The target is a KOW domain-containing protein from Enterococcus italicus, or possibly one domain of it, and the binder is a nanobody of 120 residues.

Target sequence: MVKDIQEIQIGERYEVKPKGFHRAIRGKVQKVTADKIYFEVEHCELVDKPIASETPLVEAEIFDIKKSLTEHYFFS

Starting nanobody: EVQLAESGGGLVEPGGSLRLSCAASGRNFSVLLWGWGRQAPGKQRELVATIFEDGSIKYVDSVKGRFTISRDNAKNTVYLQMNSLKPEDTAVYYCNALLRYSGGGSHYSWGQGTQVTVSS

Predicted starting complex, target first:
Amino acid sequence: MVKDIQEIQIGERYEVKPKGFHRAIRGKVQKVTADKIYFEVEHCELVDKPIASETPLVEAEIFDIKKSLTEHYFFS
Amino acid sequence: EVQLAESGGGLVEPGGSLRLSCAASGRNFSVLLWGWGRQAPGKQRELVATIFEDGSIKYVDSVKGRFTISRDNAKNTVYLQMNSLKPEDTAVYYCNALLRYSGGGSHYSWGQGTQVTVSS
């Protein structure tokens, strides 16, 4: 489910489909602003590895988020 | 078109220090974030440090307490002060910046890289 951006916390992990990527990626939140979220890419499909290697932090909007990943329940 | 130019790399003994600089040249842009990455032979490029528009900073754990990122907005320049250098810090260091142009678009620009070698 899509969250309100105010609910996004640094360190949380999400599946997200950012502009310029072919497929959704798994990212860890590094920074949240009023309207943007910055992710470190932890996993992406092979087709996206070239762009991921050139994109240290992926800029996304709340509507790009596909789902929360369950591992955030384990104190990480 | 904005270009990034790095300087300050070199050869240094373990425990030594180096200061890297990276300047952005061009017009009609602002910097949303600056970063430094590094790539050692045979390894994937990794993030080292990031400074965001609001001044907040992130480091990779392996450099915390030893490296300091800073910037001079008037000069469109980012710095990486590297202290207590270890052989495992040997890599090509790349600056990067996420730029916003006055026309509304944003994109990353990367420097050409500068070699840092730490050897006993």

The site on the target spans strand residues Gln30, Lys31, Tyr38, Glu40, Leu57 and Glu59, helical Ser53 and Glu54, and loop residues Thr55 and Pro56. Numbering is sequential along each chain rather than by an antibody scheme. All structures and binding outcomes here are computed, and none is measured at the bench. Each design edits the incumbent, the best nanobody so far.

Consider Leu32→Pro/Ile57→Thr. The binder's Leu32, in CDR1, grazes the target's Tyr38 and Glu59, while its Ile57, in CDR2, has no lasting contact. How does this design stack up against the starting one on predicted binding? Roughly level, so the start remains the incumbent. Proline grazes the same pair and threonine finds no partner, so little seems to be gained or lost.

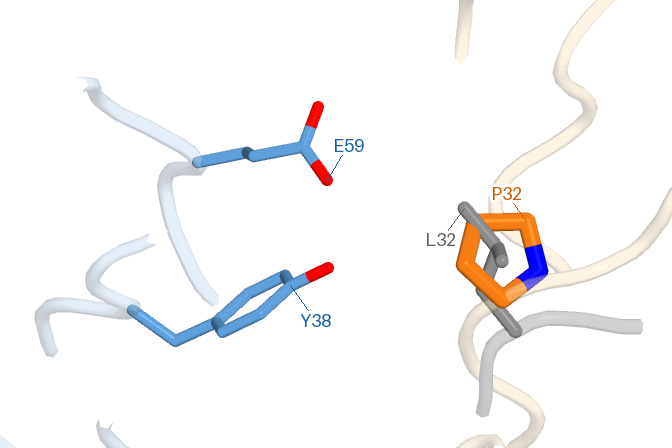
Leu32→Pro beside the target's Tyr38 and Glu59, with the old side chain gray, the new one orange and target residues blue. Throughout, dashed lines are the polar contacts of just the one model drawn; only those that persist from model to model count as bonds in the text.

In Ser30→Arg/Lys58→Asn, the binder's Ser30 in CDR1 has no steady partner, and its Lys58 in CDR2 brushes the target's Gln30. Is this a predicted improvement or a regression? An improvement, and both edits carry forward. Asn58 hydrogen-bonds to the side chain and backbone of Gln30, although the binder's Leu47 leaves the target's Pro56. A short amide pairing with glutamine is the plausible cause, but Arg30, despite making no contact, could contribute.

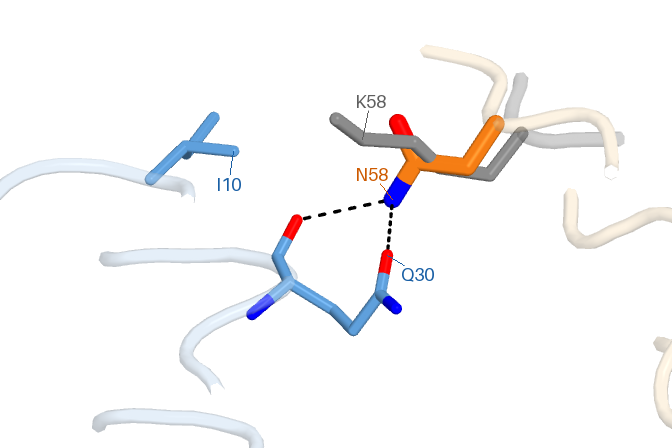
Lys58→Asn with the target's Ile10 and Gln30.

The binder's Tyr108, in CDR3, lies against the target's Thr55, Pro56 and Leu57 and hydrogen-bonds to the Leu57 backbone. Would Tyr108→Leu be a step backward? Yes, predicted binding worsens sharply, and the complex cannot be modelled reliably. Leucine has neither the broad ring nor the hydroxyl, and probably cannot cover this stretch.

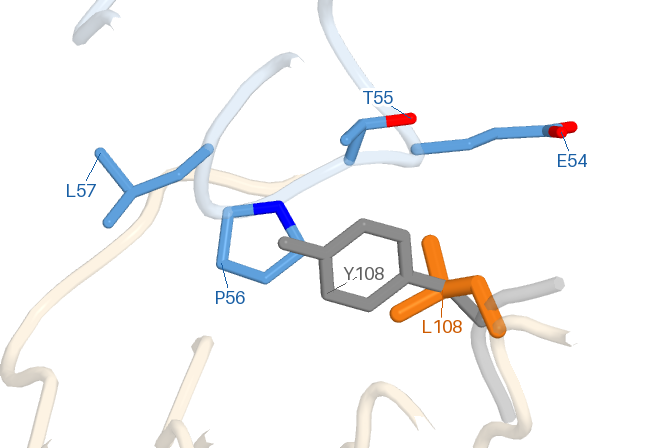
Tyr108→Leu with the target's Glu54, Thr55, Pro56 and Leu57.

Asp54, in the binder's CDR2, forms a salt bridge with the target's Lys31. Is Asp54→Asn expected to bind less well than the incumbent? Yes, far less well, with no trustworthy placement on the target. Asparagine is nearly the same shape as aspartate, which points to the negative charge as what matters.

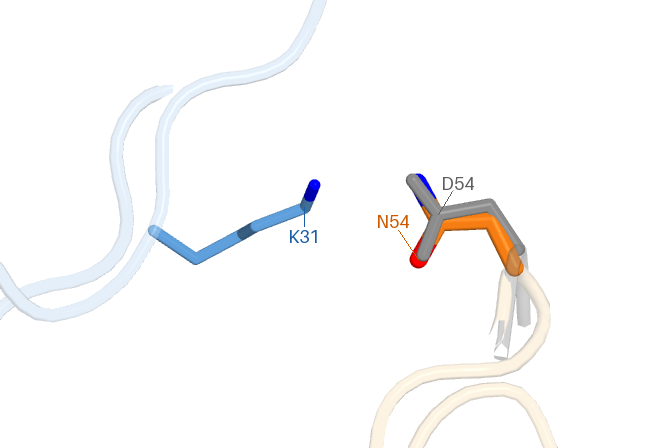
Asp54→Asn with the target's Lys31.

Leu33→Thr/Tyr108→Asn changes the binder's CDR1 leucine, which rests on the target's Tyr38, and the tyrosine covering Thr55 through Leu57. Should we class its predicted effect as affinity-enhancing, affinity-reducing or neutral? Strongly affinity-reducing, and the binding geometry becomes uncertain. Both replacements are smaller and more polar, likely stripping away packing surface, though their shares cannot be separated.

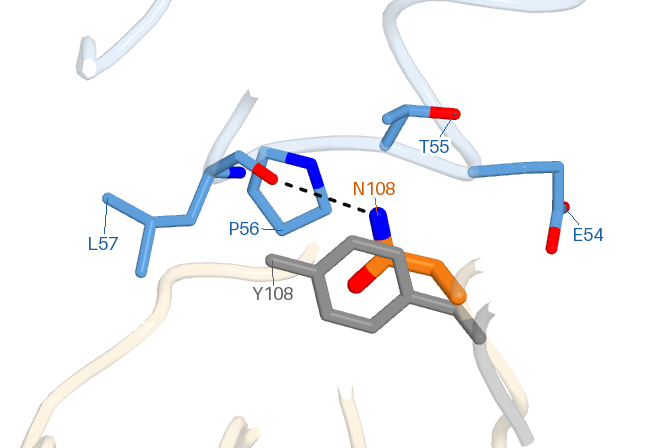
Tyr108→Asn with the target's Glu54, Thr55, Pro56 and Leu57.

Leu32→Val returns to the binder leucine that skims the target's Tyr38 and Glu59. Where does it stand against the incumbent on modelled binding? Ahead, and it becomes the new incumbent. Val32 settles properly against Tyr38. Its compact side chain, branched close to the backbone, seems to meet the ring better than leucine or proline does.

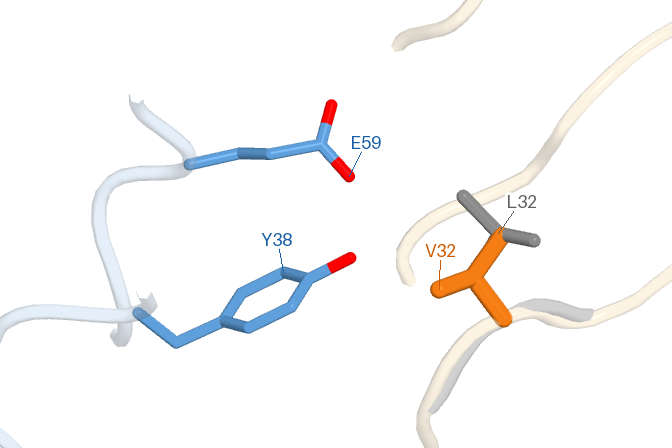
Leu32→Val with the target's Tyr38 and Glu59.

Take Leu33→Phe/Leu98→Tyr. The binder's Leu33 now touches the target's Tyr38 and Leu57, and its Leu98, in CDR3, leans on Glu59. Does predicted binding improve or regress? It improves, and both edits are kept. Phe33 meets the same partners with a larger, aromatic surface, while Tyr98 retains the packing and adds a hydrogen bond to Glu59. Either could help, and other contacts shift too. The binder's framework Arg45 gains a salt bridge to the target's Glu54, and Leu47 regains Pro56. Meanwhile the binder's Tyr108 loses its backbone hydrogen bond, Phe52 leaves the target's Leu57, and Asn58 trades a hydrogen bond to Gln30 for packing.

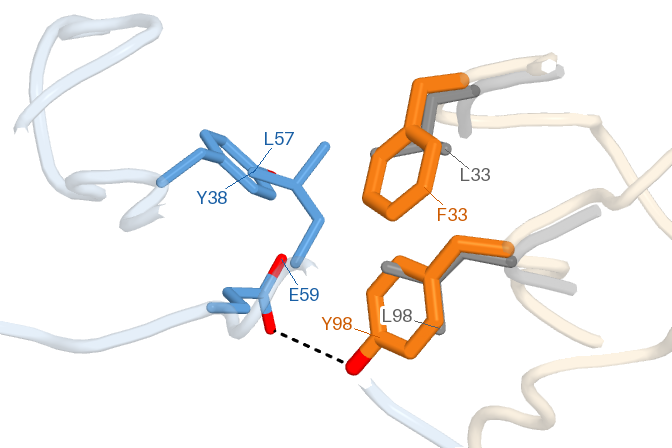
Leu33→Phe/Leu98→Tyr with the target's Tyr38, Leu57 and Glu59.

Tyr98→Leu/His107→Gln replaces the binder tyrosine bonded to the target's Glu59, along with a CDR3 histidine that has no steady contact. Would the model call this a step backward? Yes, binding is predicted to worsen. Leu98 still touches Glu59 but has no hydroxyl to offer its carboxylate, which is the likely cost. Gln107 stays out of contact, though an effect from it cannot be excluded.

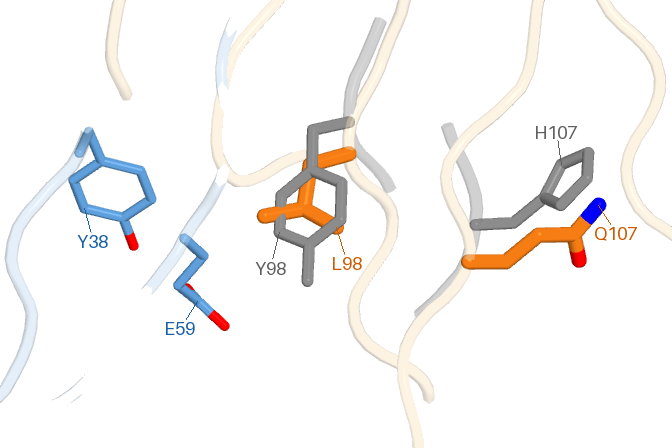
Tyr98→Leu/His107→Gln, shown with the target's Tyr38 and Glu59.

In Val32→Pro/Leu99→Ile, the binder's valine sits against the target's Tyr38, and its CDR3 leucine has no regular partner. Is this design predicted to bind less well? Yes, less well. Pro32 only skims Tyr38, Ile99 gains nothing, and the binder's Thr50 slips off the target's Leu57. Looser packing at position 32 is a reasonable suspect.

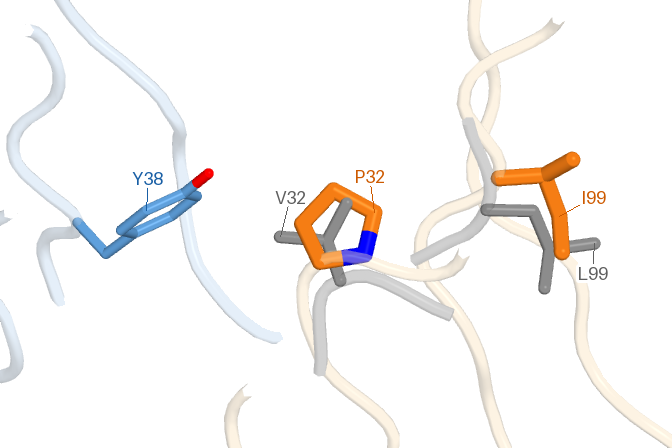
Val32→Pro/Leu99→Ile, shown with the target's Tyr38.

Thr50, in the binder's CDR2, nestles against the target's Leu57. Does Thr50→Gln enhance predicted affinity, reduce it or leave it alone? It reduces it greatly, and no dependable complex emerges. A longer, polar side chain may simply not fit where threonine meets the leucine.

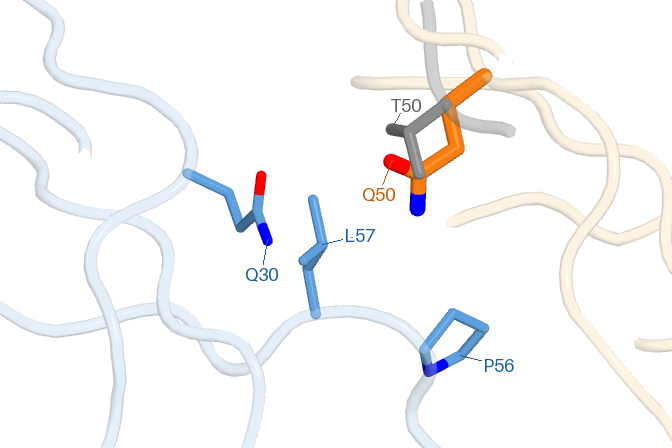
Thr50→Gln with the target's Gln30, Pro56 and Leu57.

Phe52→Glu/Tyr108→Ser alters two binder rings, one in CDR2 against the target's Lys31 and Tyr38, the other across Thr55, Pro56 and Leu57. How does it compare with the incumbent on computed binding? It falls far behind, with no convincing bound arrangement. Glutamate might in principle pair with Lys31, but any such benefit appears to be swamped by the loss of two aromatic surfaces.

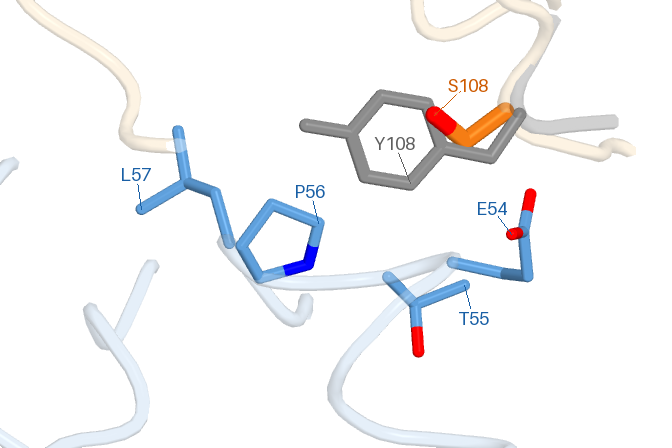
Tyr108→Ser, laid onto the incumbent's pose, with the target's Glu54, Thr55, Pro56 and Leu57.

Glu53→Asp/Tyr98→Leu combines a binder CDR2 position that has no stable contact with the tyrosine that bonds to the target's Glu59. Should we expect an improvement or a regression? A large predicted regression. Asp53 finds no partner, Leu98 again lacks the hydrogen bond, and the binder's Tyr108 loses the target's Pro56. The missing tyrosine probably matters, but the contacts do not explain why the drop exceeds that of the earlier Leu98 design.

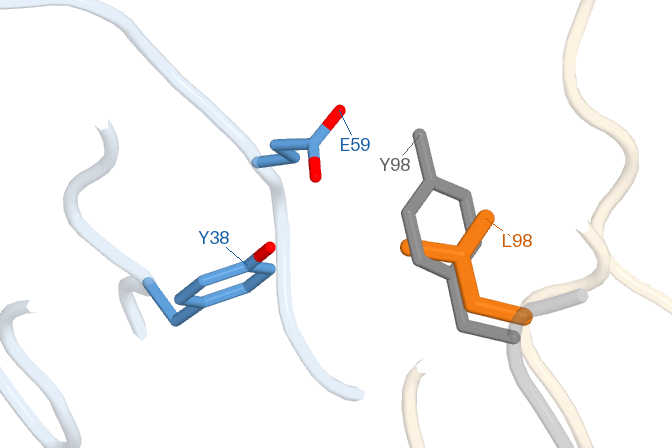
Tyr98→Leu with the target's Tyr38 and Glu59.

Tyr98→Leu/Ser106→Thr changes that same partner of the target's Glu59, plus a binder CDR3 serine with no steady contact. Is it a step backward? Yes, a long one in the prediction. Thr106 makes no lasting contact, and the Glu59 hydrogen bond and Tyr108's hold on Pro56 are again missing. Every return to leucine fares worse, whatever accompanies it, which argues for tyrosine even though no design tests it alone.

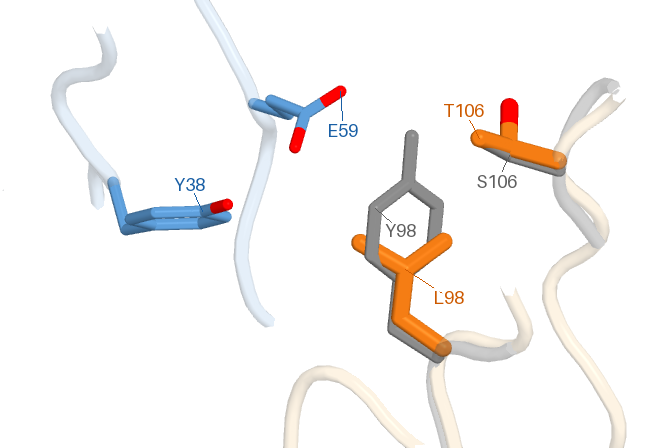
Tyr98→Leu/Ser106→Thr, shown with the target's Tyr38 and Glu59.

Val32→Pro by itself replaces the binder's valine against the target's Tyr38. Does the model have it binding less well than the incumbent? Yes, much less well. Proline hardly reaches Tyr38, the binder's Thr50 loses the target's Leu57, and its Arg100 comes close to the like-charged Lys36 of the target. Proline's earlier tie was against leucine, which also only grazed Tyr38, so valine seems to supply packing that both lack. Why the loss is milder alongside Leu99→Ile is unclear.

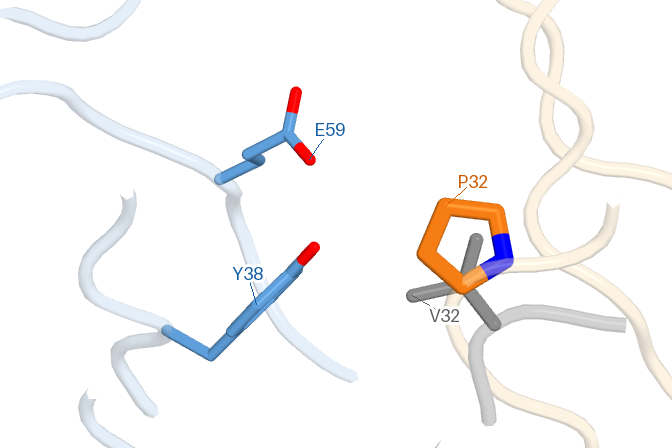
Val32→Pro with the target's Tyr38 and Glu59.

The binder's Phe33 spans the target's Tyr38 and Leu57. How would you classify Phe33→Ala for predicted affinity: enhancing, reducing or neutral? Heavily reducing. Alanine loses Tyr38 and only brushes Leu57, and the binder's Arg45 gives up its salt bridge. The binder's Phe52 and Tyr98 pick up contacts, but apparently cannot replace hydrophobic bulk here.

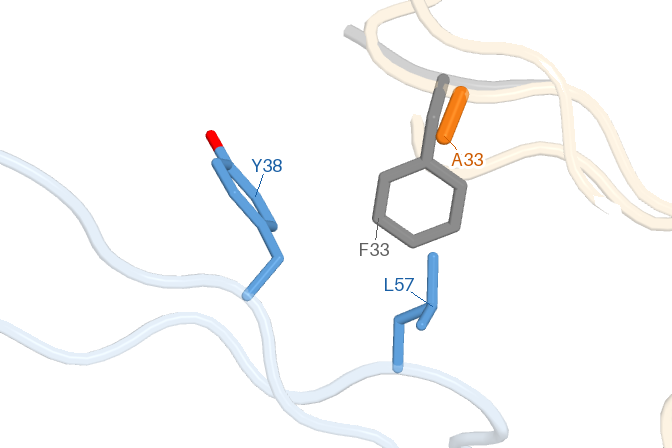
Phe33→Ala with the target's Tyr38 and Leu57.

Tyr108→Phe removes just the hydroxyl from the binder ring lying along the target's Thr55, Pro56 and Leu57. How does it stack up on predicted binding? Behind the incumbent, though less drastically than the other replacements here. Phe108 keeps Thr55 and Pro56 but loses Leu57. The incumbent already lacks the backbone hydrogen bond, so the hydroxyl may serve to extend the ring's reach or to position it.

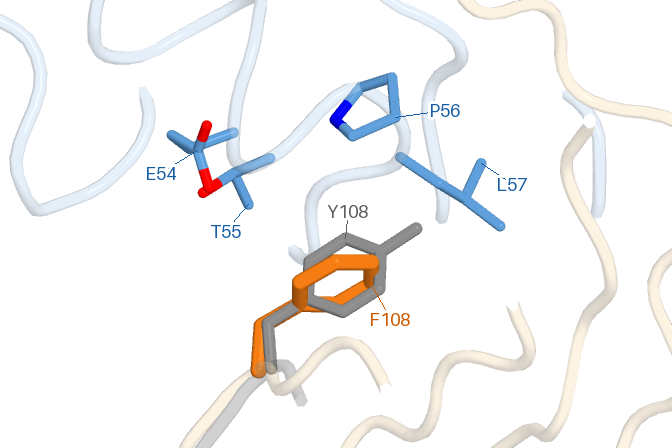
Tyr108→Phe with the target's Glu54, Thr55, Pro56 and Leu57.

Phe33→Ala/Phe52→Ser changes two binder rings that share the target's Tyr38, the first also touching Leu57 and the second Lys31. Is the predicted result an improvement or a regression? A severe regression, and the nanobody can no longer be placed with confidence. Ala33 alone still gives a defined complex, so Phe52 plausibly helps hold it together.

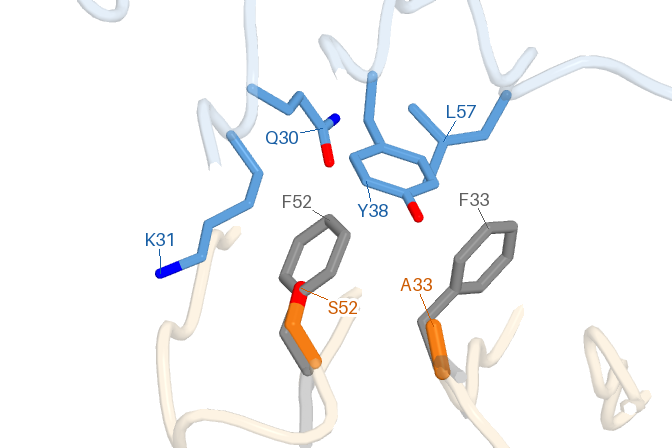
Phe33→Ala/Phe52→Ser, laid onto the incumbent's pose, with the target's Gln30, Lys31, Tyr38 and Leu57.

The best design overall therefore carries Ser30→Arg/Leu32→Val/Leu33→Phe/Lys58→Asn/Leu98→Tyr. It has a confidently modelled interface and is predicted to bind far better than the start.

Final nanobody: EVQLAESGGGLVEPGGSLRLSCAASGRNFRVVFWGWGRQAPGKQRELVATIFEDGSINYVDSVKGRFTISRDNAKNTVYLQMNSLKPEDTAVYYCNAYLRYSGGGSHYSWGQGTQVTVSS

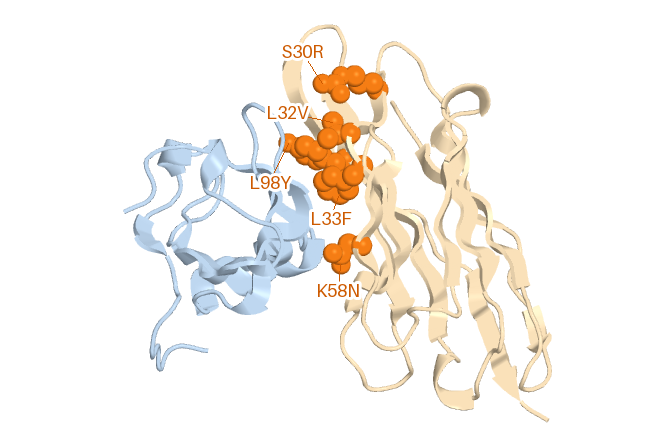
The whole final complex, with the target pale blue, the binder pale orange and side chains that differ from the start as orange spheres.

So what does this target want? The predictions favor hydrophobic cover for its Tyr38 and Leu57, supplied by a compact valine at binder position 32, rings at 33 and 52, and a small threonine at 50. Along the target's Thr55 through Leu57, they favor tyrosine at binder position 108, even over phenylalanine.

Around that core they favor matched polar partners: a negative charge at binder position 54 for the target's Lys31 and, on evidence from paired edits, tyrosine at 98 for Glu59 and asparagine at 58 for Gln30. The modelled interface also pairs the binder's Arg45 and Trp110 with Glu54, Leu47 with Glu40 and Pro56, Ser56 with Lys31, and Arg100 with Glu59, though no edit tests these.

The predictions disfavor shrinking the binder's interface rings, neutralizing Asp54, putting glutamine at 50 or trading Val32 for proline.